The target is a bacterial nucleotide-binding universal stress protein of the UspA family.

Target sequence: MTDLYSTSQPRFPVPSRQVTASPGIGSASRTVVLALRPDSSDEVLEQAIAAARRENAAVQAVVFGTDTTTAPSTSPLAECTKLGTALAEAGLEYAVHRAGPDPAEQILGLAEEHDAAMIVMSTKRRSPVVKLLLGSSAQQVIFEAECPVLLVK

Starting binder sequence: SFYIVFPNKYSFLYPLRQELIDLIEMLKETDDEELREIIKRDIKEIKEMLKKFGDDPFLSKFN

Predicted structure:
């Protein structure tokens, strides 16, 4: 650690939780960040793939665990591998990460690190009448993001 | 369906304000006890979101 007072050398504001990555991810010039919850509809992934194609971008994804609490403990490794396979089949470069203890900071960190063109994430689906209910991570992302956020129900 | 939020405070605040207005009107017209409780819960949550995003002057109209 070269400098304890530097914000450029934190304890990984984007945690090293990468599970799988395509061979060409290191050469990607544009990035879409995807936050994928286990209860997300298939539309969330479809919209992320469409956005990445429109932007000619690779996907940096964070996969949340199946925990129904506000603090997921881990993401299933199988779900990360499945997502990587789907992104590869769509012809995209990608990196897929397990969600860490602070998923909003992880998402924002990836977006900042890669100068993301867009963040794709879902809304809460528990209300039949409201379309813009957001969990705490999504609220923080909306509040702090410096790029567009595509919210998918 | 999807919605795009831009890095502009009002891109998210305006639709959220409209949802609050719509919910308050819906509550006035709804007699179903279970639906009324869902609407009340959603109103509370949207008010908390508006407060988090600093929209206190708008919120004061709905105290």
């Amino acid at each position: 650690m070269t400098d304890l007072y530097s914000t450029s050398q934190p304890r990984f504001p984007v945690p090293s939780r990468q599970v799988t990555a395509s061979p060409g991810i290191g050469s990607a010039s544009r990035t879409v960040v995807l936050a994928l919850r286990p209860d997300s509809s298939d539309e969330v992934l479809e919209q992320a793939i469409a956005a990445a194609r429109r932007e000619n971008a690779a996907v940096q994804a964070v996969v949340f665990g199946t925990d129904t609490t506000t603090a997921p403990s881990t993401s299933p490794l199988a779900e990360c591998t499945k997502l990587g396979t789907a992104l590869a089949e769509a012809g995209l470069e990608y990196a897929v990460h397990r969600a860490g203890p602070d998923p909003a900071e992880q998402i924002l960190g990836l977006a900042e690190e890669h100068d993301a063109a867009m963040i794709v994430m879902s809304t809460k689906r528990r209300s039949p009448v409201v379309k813009l209910l957001l969990g705490s991570s999504a609220q923080q992302v909306i509040f702090e993001a410096e790029c567009p956020v595509l919210l998918v129900k | 369906s999807f919605y795009i939020v831009f890095p502009n405070k009002y891109s998210f605040l305006y639709p959220l304000r409209q949802e609050l207005i719509d919910l308050i009107e819906m509550l006035k017209e709804t007699d179903d006890e279970e639906l009324r409780e869902i609407i009340k819960r959603d109103i509370k949550e949207i008010k908390e979101m508006l407060k988090k995003f600093g929209d206190d002057p708008f919120l004061s109209k709905f105290n």

Nothing here is measured experimentally: the structures and the effects on binding are all computational predictions.

Trial 1 combines P15D in the binder's first helix with F53H in its second, and is predicted to strengthen binding greatly. Position 15 only grazes target L132 before and after. F53 lay against target Q139, I142 and F143, whereas histidine keeps the F143 contact and hydrogen-bonds to Q139. A polar ring plausibly suits an amide beside an aromatic, but neither mutation can take sole credit. Both carry forward into the running best.

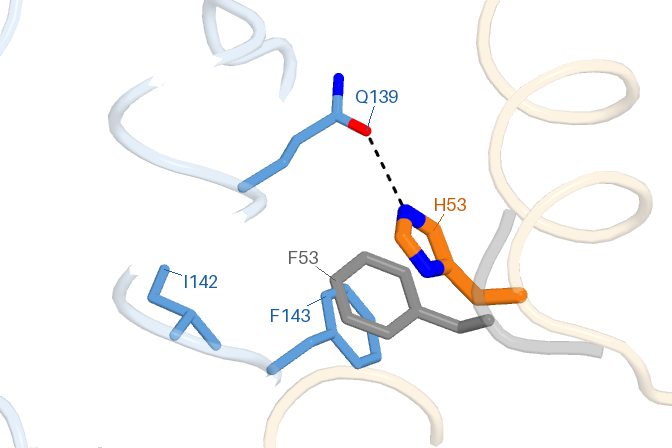
F53H beside target Q139, I142 and F143, with the old side chain gray, the new one orange and target residues blue. Here and below, any dashes link polar atoms that lie close in one sampled model; the description keeps to bonds found in a majority of the models.

Trial 2, V5I on the binder's strand, leaves predicted binding about the same. Isoleucine keeps valine's contact with target L150 and also reaches M118, while binder F2 loses touch with target K131. The extra methyl group seems to fit without adding much, and V5 stays.

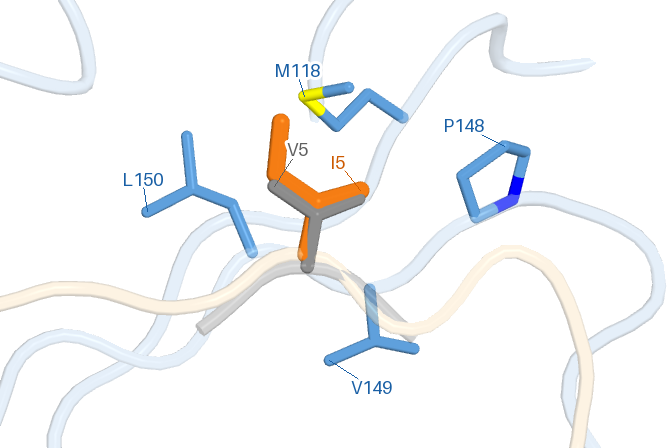
V5I with target M118, P148, V149 and L150.

Trial 3 is E19Y in the first helix, which is far less likely to bind, by the model. E19 rests against target V130 and L132 and hydrogen-bonds to the backbone of K131 and L132. The tyrosine variant cannot be placed reliably, so its contacts are unknown, but losing a carboxylate that grips the loop's backbone is a likely cause.

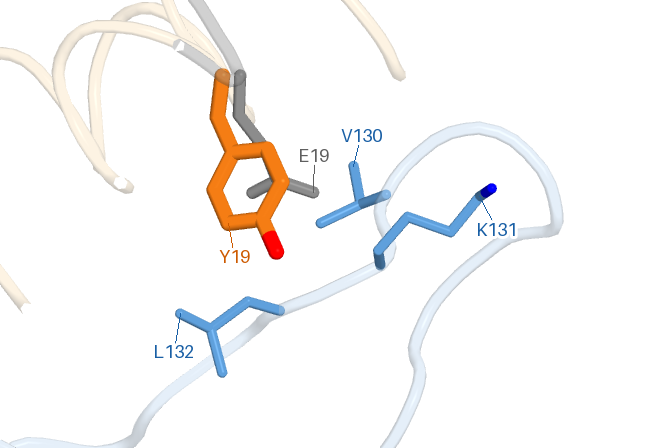
E19Y with target V130, K131 and L132.

In trial 4, E19W is expected to be a much weaker binder. Tryptophan touches target L132 but loses V130 and the backbone hydrogen bonds. Together with tyrosine, this suggests that aromatic bulk cannot replace a hydrogen-bond acceptor here, even among greasy neighbours.

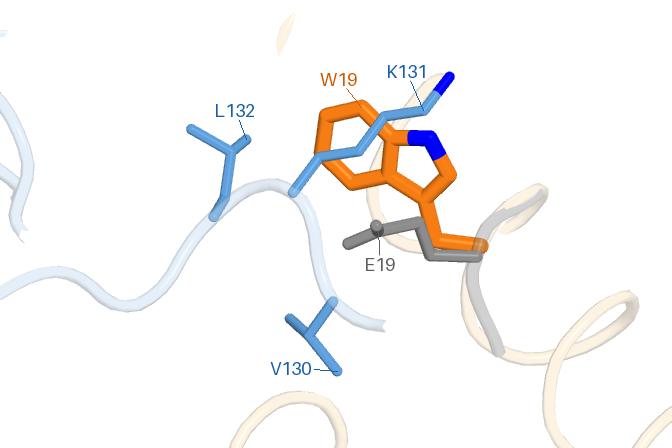
E19W with target V130, K131 and L132.

Trial 5 tries L23Y, one helical turn along, and is predicted to weaken binding. Leucine sits against target V130. Tyrosine keeps that contact, adds V129 and hydrogen-bonds to its backbone. These gains do not explain the result, and the running best keeps L23.

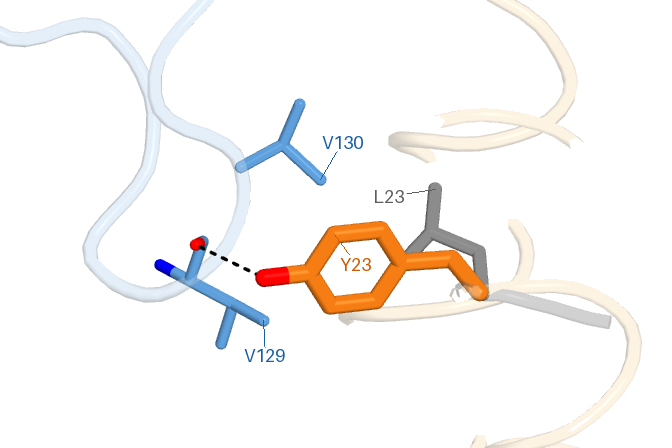
L23Y with target V129 and V130.

Trial 6 pairs L13W in the first helix with D42Q in the second, giving a design far less likely to bind, by the model. Binder L13 touches target F143, while D42 hydrogen-bonds to target S127 and lies against V130 and L133. The variant has no dependable pose. Crowding by tryptophan or loss of the short carboxylate could be responsible.

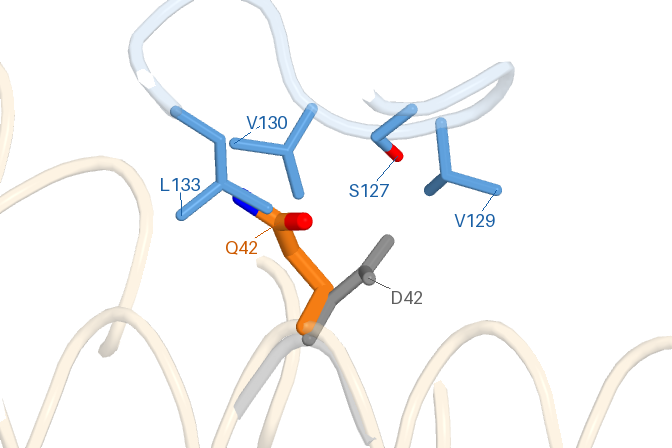
D42Q with target S127, V129, V130 and L133, the variant laid onto the earlier design's pose.

With H53V in trial 7, the design is expected to be a weaker binder. Valine still touches target F143 but cannot make histidine's hydrogen bond to Q139, which suggests that hydrophobic contact alone falls short here. Binder S1 also loses its hydrogen bond to target E43.

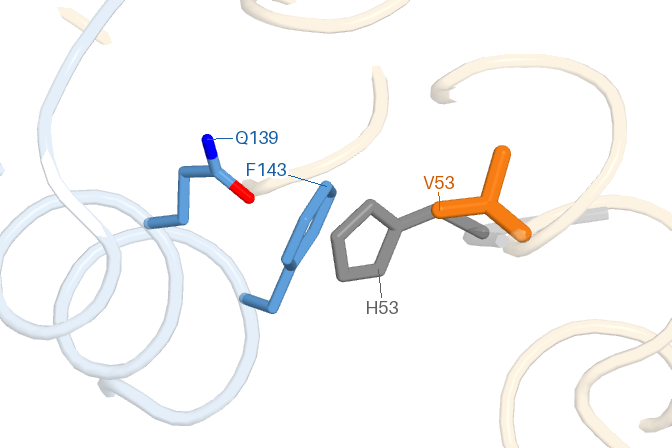
H53V with target Q139 and F143.

Trial 8, D15F, makes no appreciable difference to predicted binding. Aspartate scarcely reaches target L132, whereas phenylalanine lies against both K131 and L132. However, binder L16 loses its own contact with target L132, so the ring may simply trade one contact for another. D15 stays.

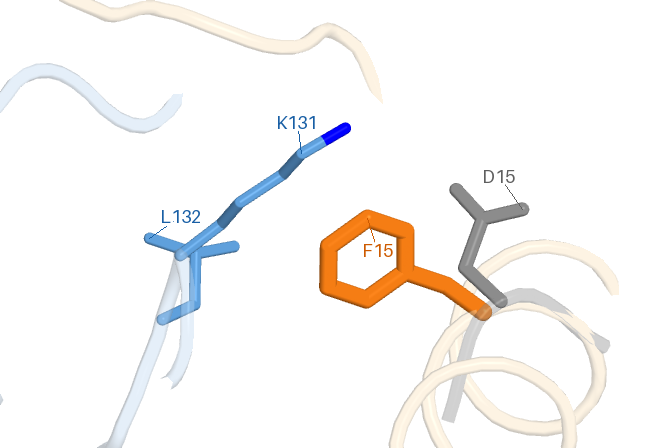
D15F with target K131 and L132.

Trial 9 makes H53W and is predicted to strengthen binding. Like histidine, tryptophan hydrogen-bonds to target Q139 and touches F143, but it also packs against Q139 and Q140. The indole probably helps by keeping a ring NH while covering more of the target helix. This becomes the running best.

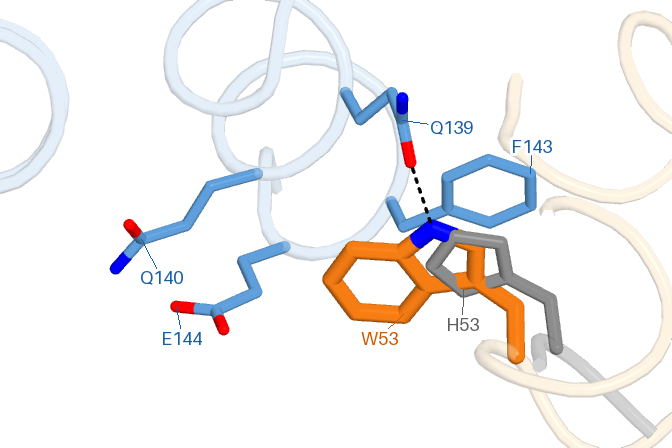
H53W with target Q139, Q140, F143 and E144.

For F6N on the strand, trial 10 predicts much weaker binding. Binder F6 nestles against target L132 and L151 and pairs its backbone with V149, while asparagine holds no lasting contact. The strand also appears to slip by a residue: binder S1 replaces F2 opposite target K153, and binder F2 replaces Y3 against target Q47. The phenyl ring likely holds the strand in place.

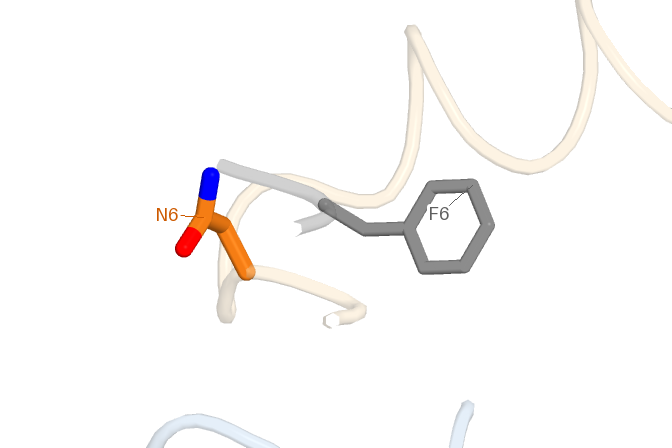
F6N, with the old binder laid onto the new pose and no target residue close enough to draw.

Trial 11 introduces Y3H on the strand, and the design is more likely to bind, by the model. Histidine touches the same target residues as tyrosine, Q47, L150 and V152, and binder S1 loses contact with target E43. The contacts do not explain the gain, though a smaller polar ring may suit this partly polar spot. H3 joins the running best.

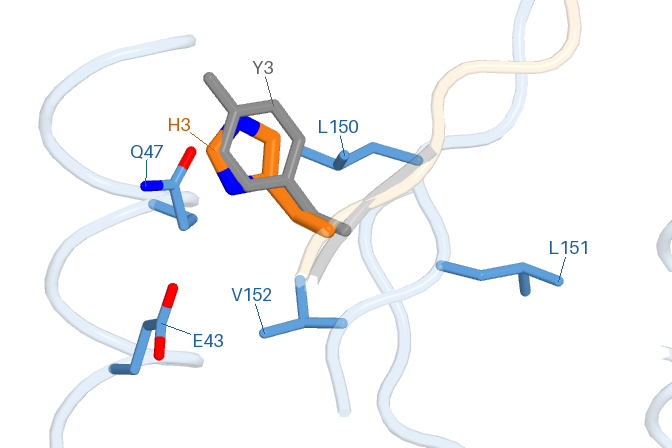
Y3H with target E43, Q47, L150, L151 and V152.

Trial 12 combines V5L with P7H, just past the strand, and is expected to give a weaker binder. Leucine adds target M118 to the L150 contact, as isoleucine did, and position 7 only brushes target C147 and P148 either way. Losing valine's strand preference or proline's rigidity might matter, but the contacts offer no clear cause.

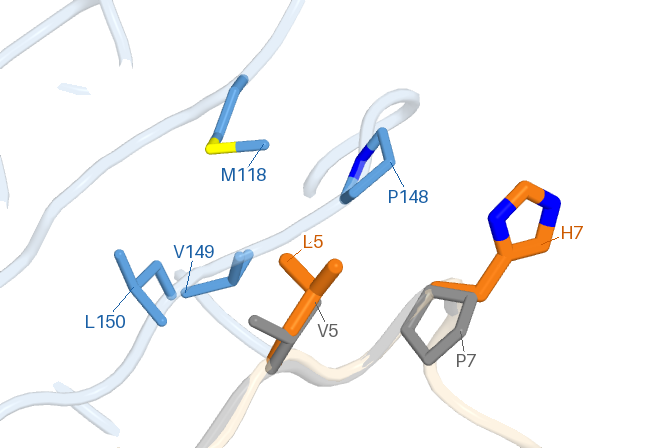
V5L and P7H with target M118, P148, V149 and L150.

W53Y, in trial 13, is predicted to weaken binding. Tyrosine retains target F143 but gives up the Q139 hydrogen bond and the packing against Q139 and Q140. Its hydroxyl may be poorly placed to stand in for a ring NH.

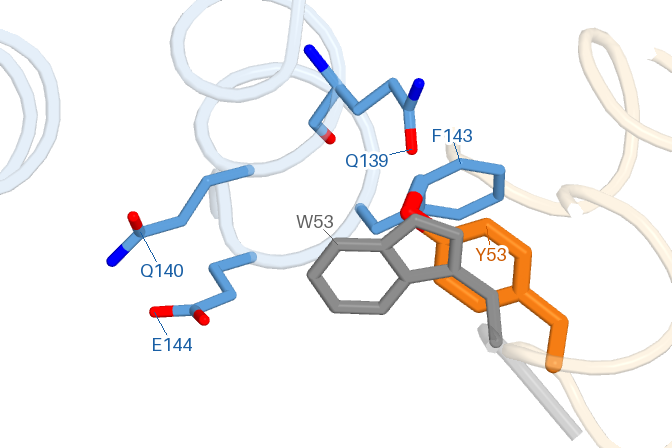
W53Y with target Q139, Q140, F143 and E144.

Trial 14 makes H3S and W53V together, leaving the design less likely to bind, by the model. Serine hydrogen-bonds to target Q47 and keeps V152 but loses L150. Valine again touches only target F143. Its earlier showing makes valine a likely contributor, while serine's own effect is unknown.

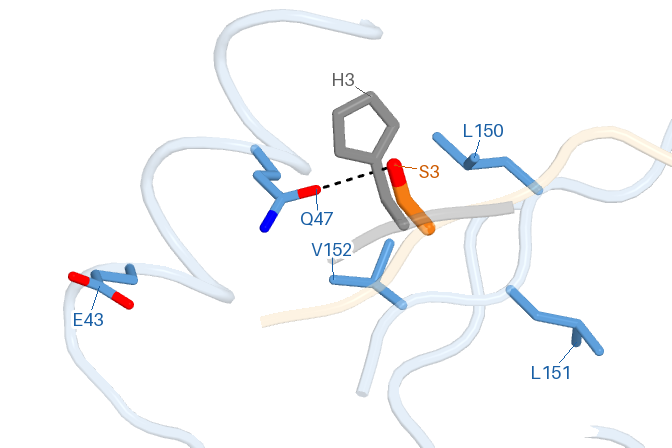
H3S with target E43, Q47, L150, L151 and V152.

In trial 15, K9V in the first helix is expected to yield a weaker binder. Both side chains touch target F143, so the local contact does not explain it. Elsewhere, some contacts appear while binder L16 loses target L132, and binder D42 and I46 lose target L133. Valine, a poorer helix former, may shift how the helices sit.

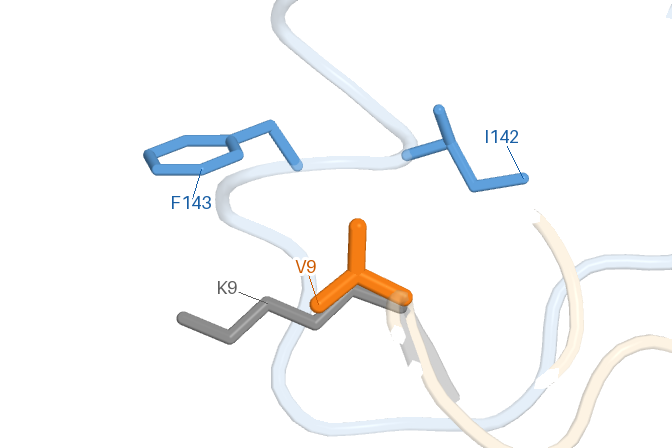
K9V with target I142 and F143.

Trial 16 joins I4L on the strand with D42E and is predicted to weaken binding sharply. Position 4 keeps its backbone pairing with target L151. Glutamate still hydrogen-bonds to target S127 and touches V130 but loses L133, and binder I38, I46 and M49 each lose a contact with the same loop. A longer side chain may push the helix away, which would also fit D42Q, but neither mutation at 42 is tested alone.

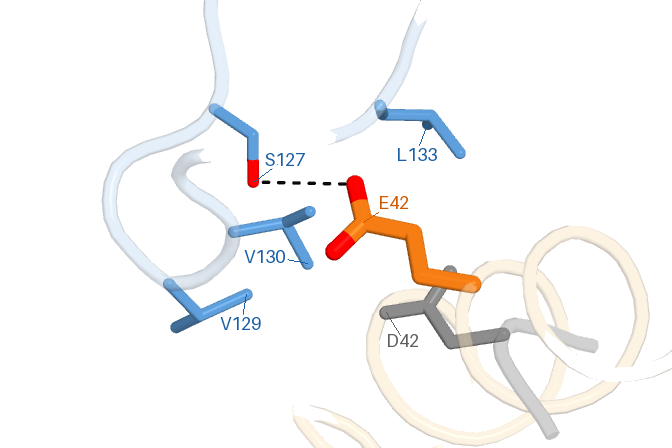
D42E with target S127, V129, V130 and L133.

With F12L in the first helix, trial 17 is far less likely to bind, by the model. Binder F12 spans target L132, L134, I142 and F143, and leucine reaches all but L132. Binder F6 and L16 also lose that residue, and binder E19 loses its hydrogen bond to the target K131 backbone. The ring probably holds this hydrophobic cluster together.

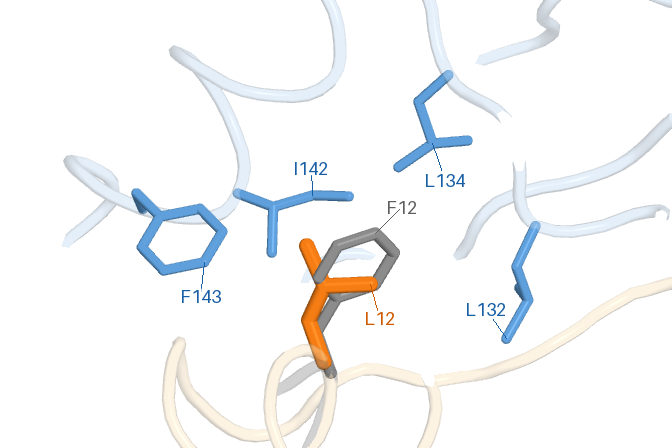
F12L with target L132, L134, I142 and F143.

The overall best is the design from trial 11, carrying Y3H, P15D and F53W relative to the start. It is expected to be a much stronger binder than the starting design, and its interface is modelled with confidence.

Final binder sequence: SFHIVFPNKYSFLYDLRQELIDLIEMLKETDDEELREIIKRDIKEIKEMLKKWGDDPFLSKFN

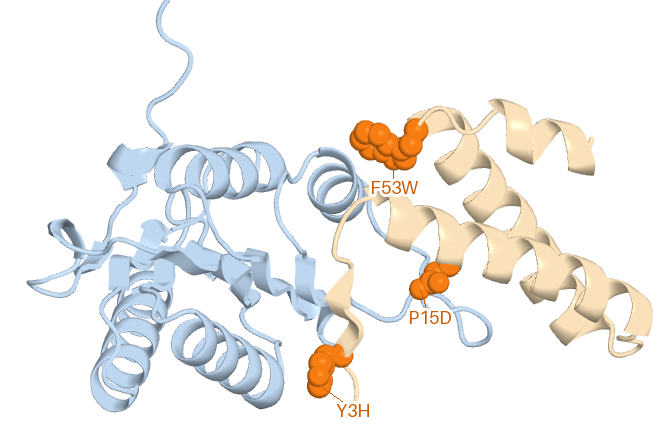
The whole final complex, with the target pale blue, the binder pale orange and side chains that differ from the start as orange spheres.

For this target, the predictions favor a binder strand paired with the target's V149 to K153 stretch, backed by helices covering its R126 to L134 loop and the helix bearing Q139 and F143. Binder positions 6 and 12 do best with phenylalanine against the hydrophobic patch around target L132, and position 19 with glutamate gripping the loop's backbone. Position 53 favors a ring that can hydrogen-bond to target Q139 while touching F143, with tryptophan the best tried. Histidine is preferred over tyrosine at binder position 3, and the short aspartate at 42 looks worth keeping, on evidence from paired mutations only.

There is latitude for valine or isoleucine at binder position 5, and for aspartate or phenylalanine at 15. The predictions argue against aromatics at 19, asparagine at 6, leucine at 12, tyrosine at 23, valine at 9, and valine or tyrosine at 53. Extra contacts alone do not reliably improve predicted binding.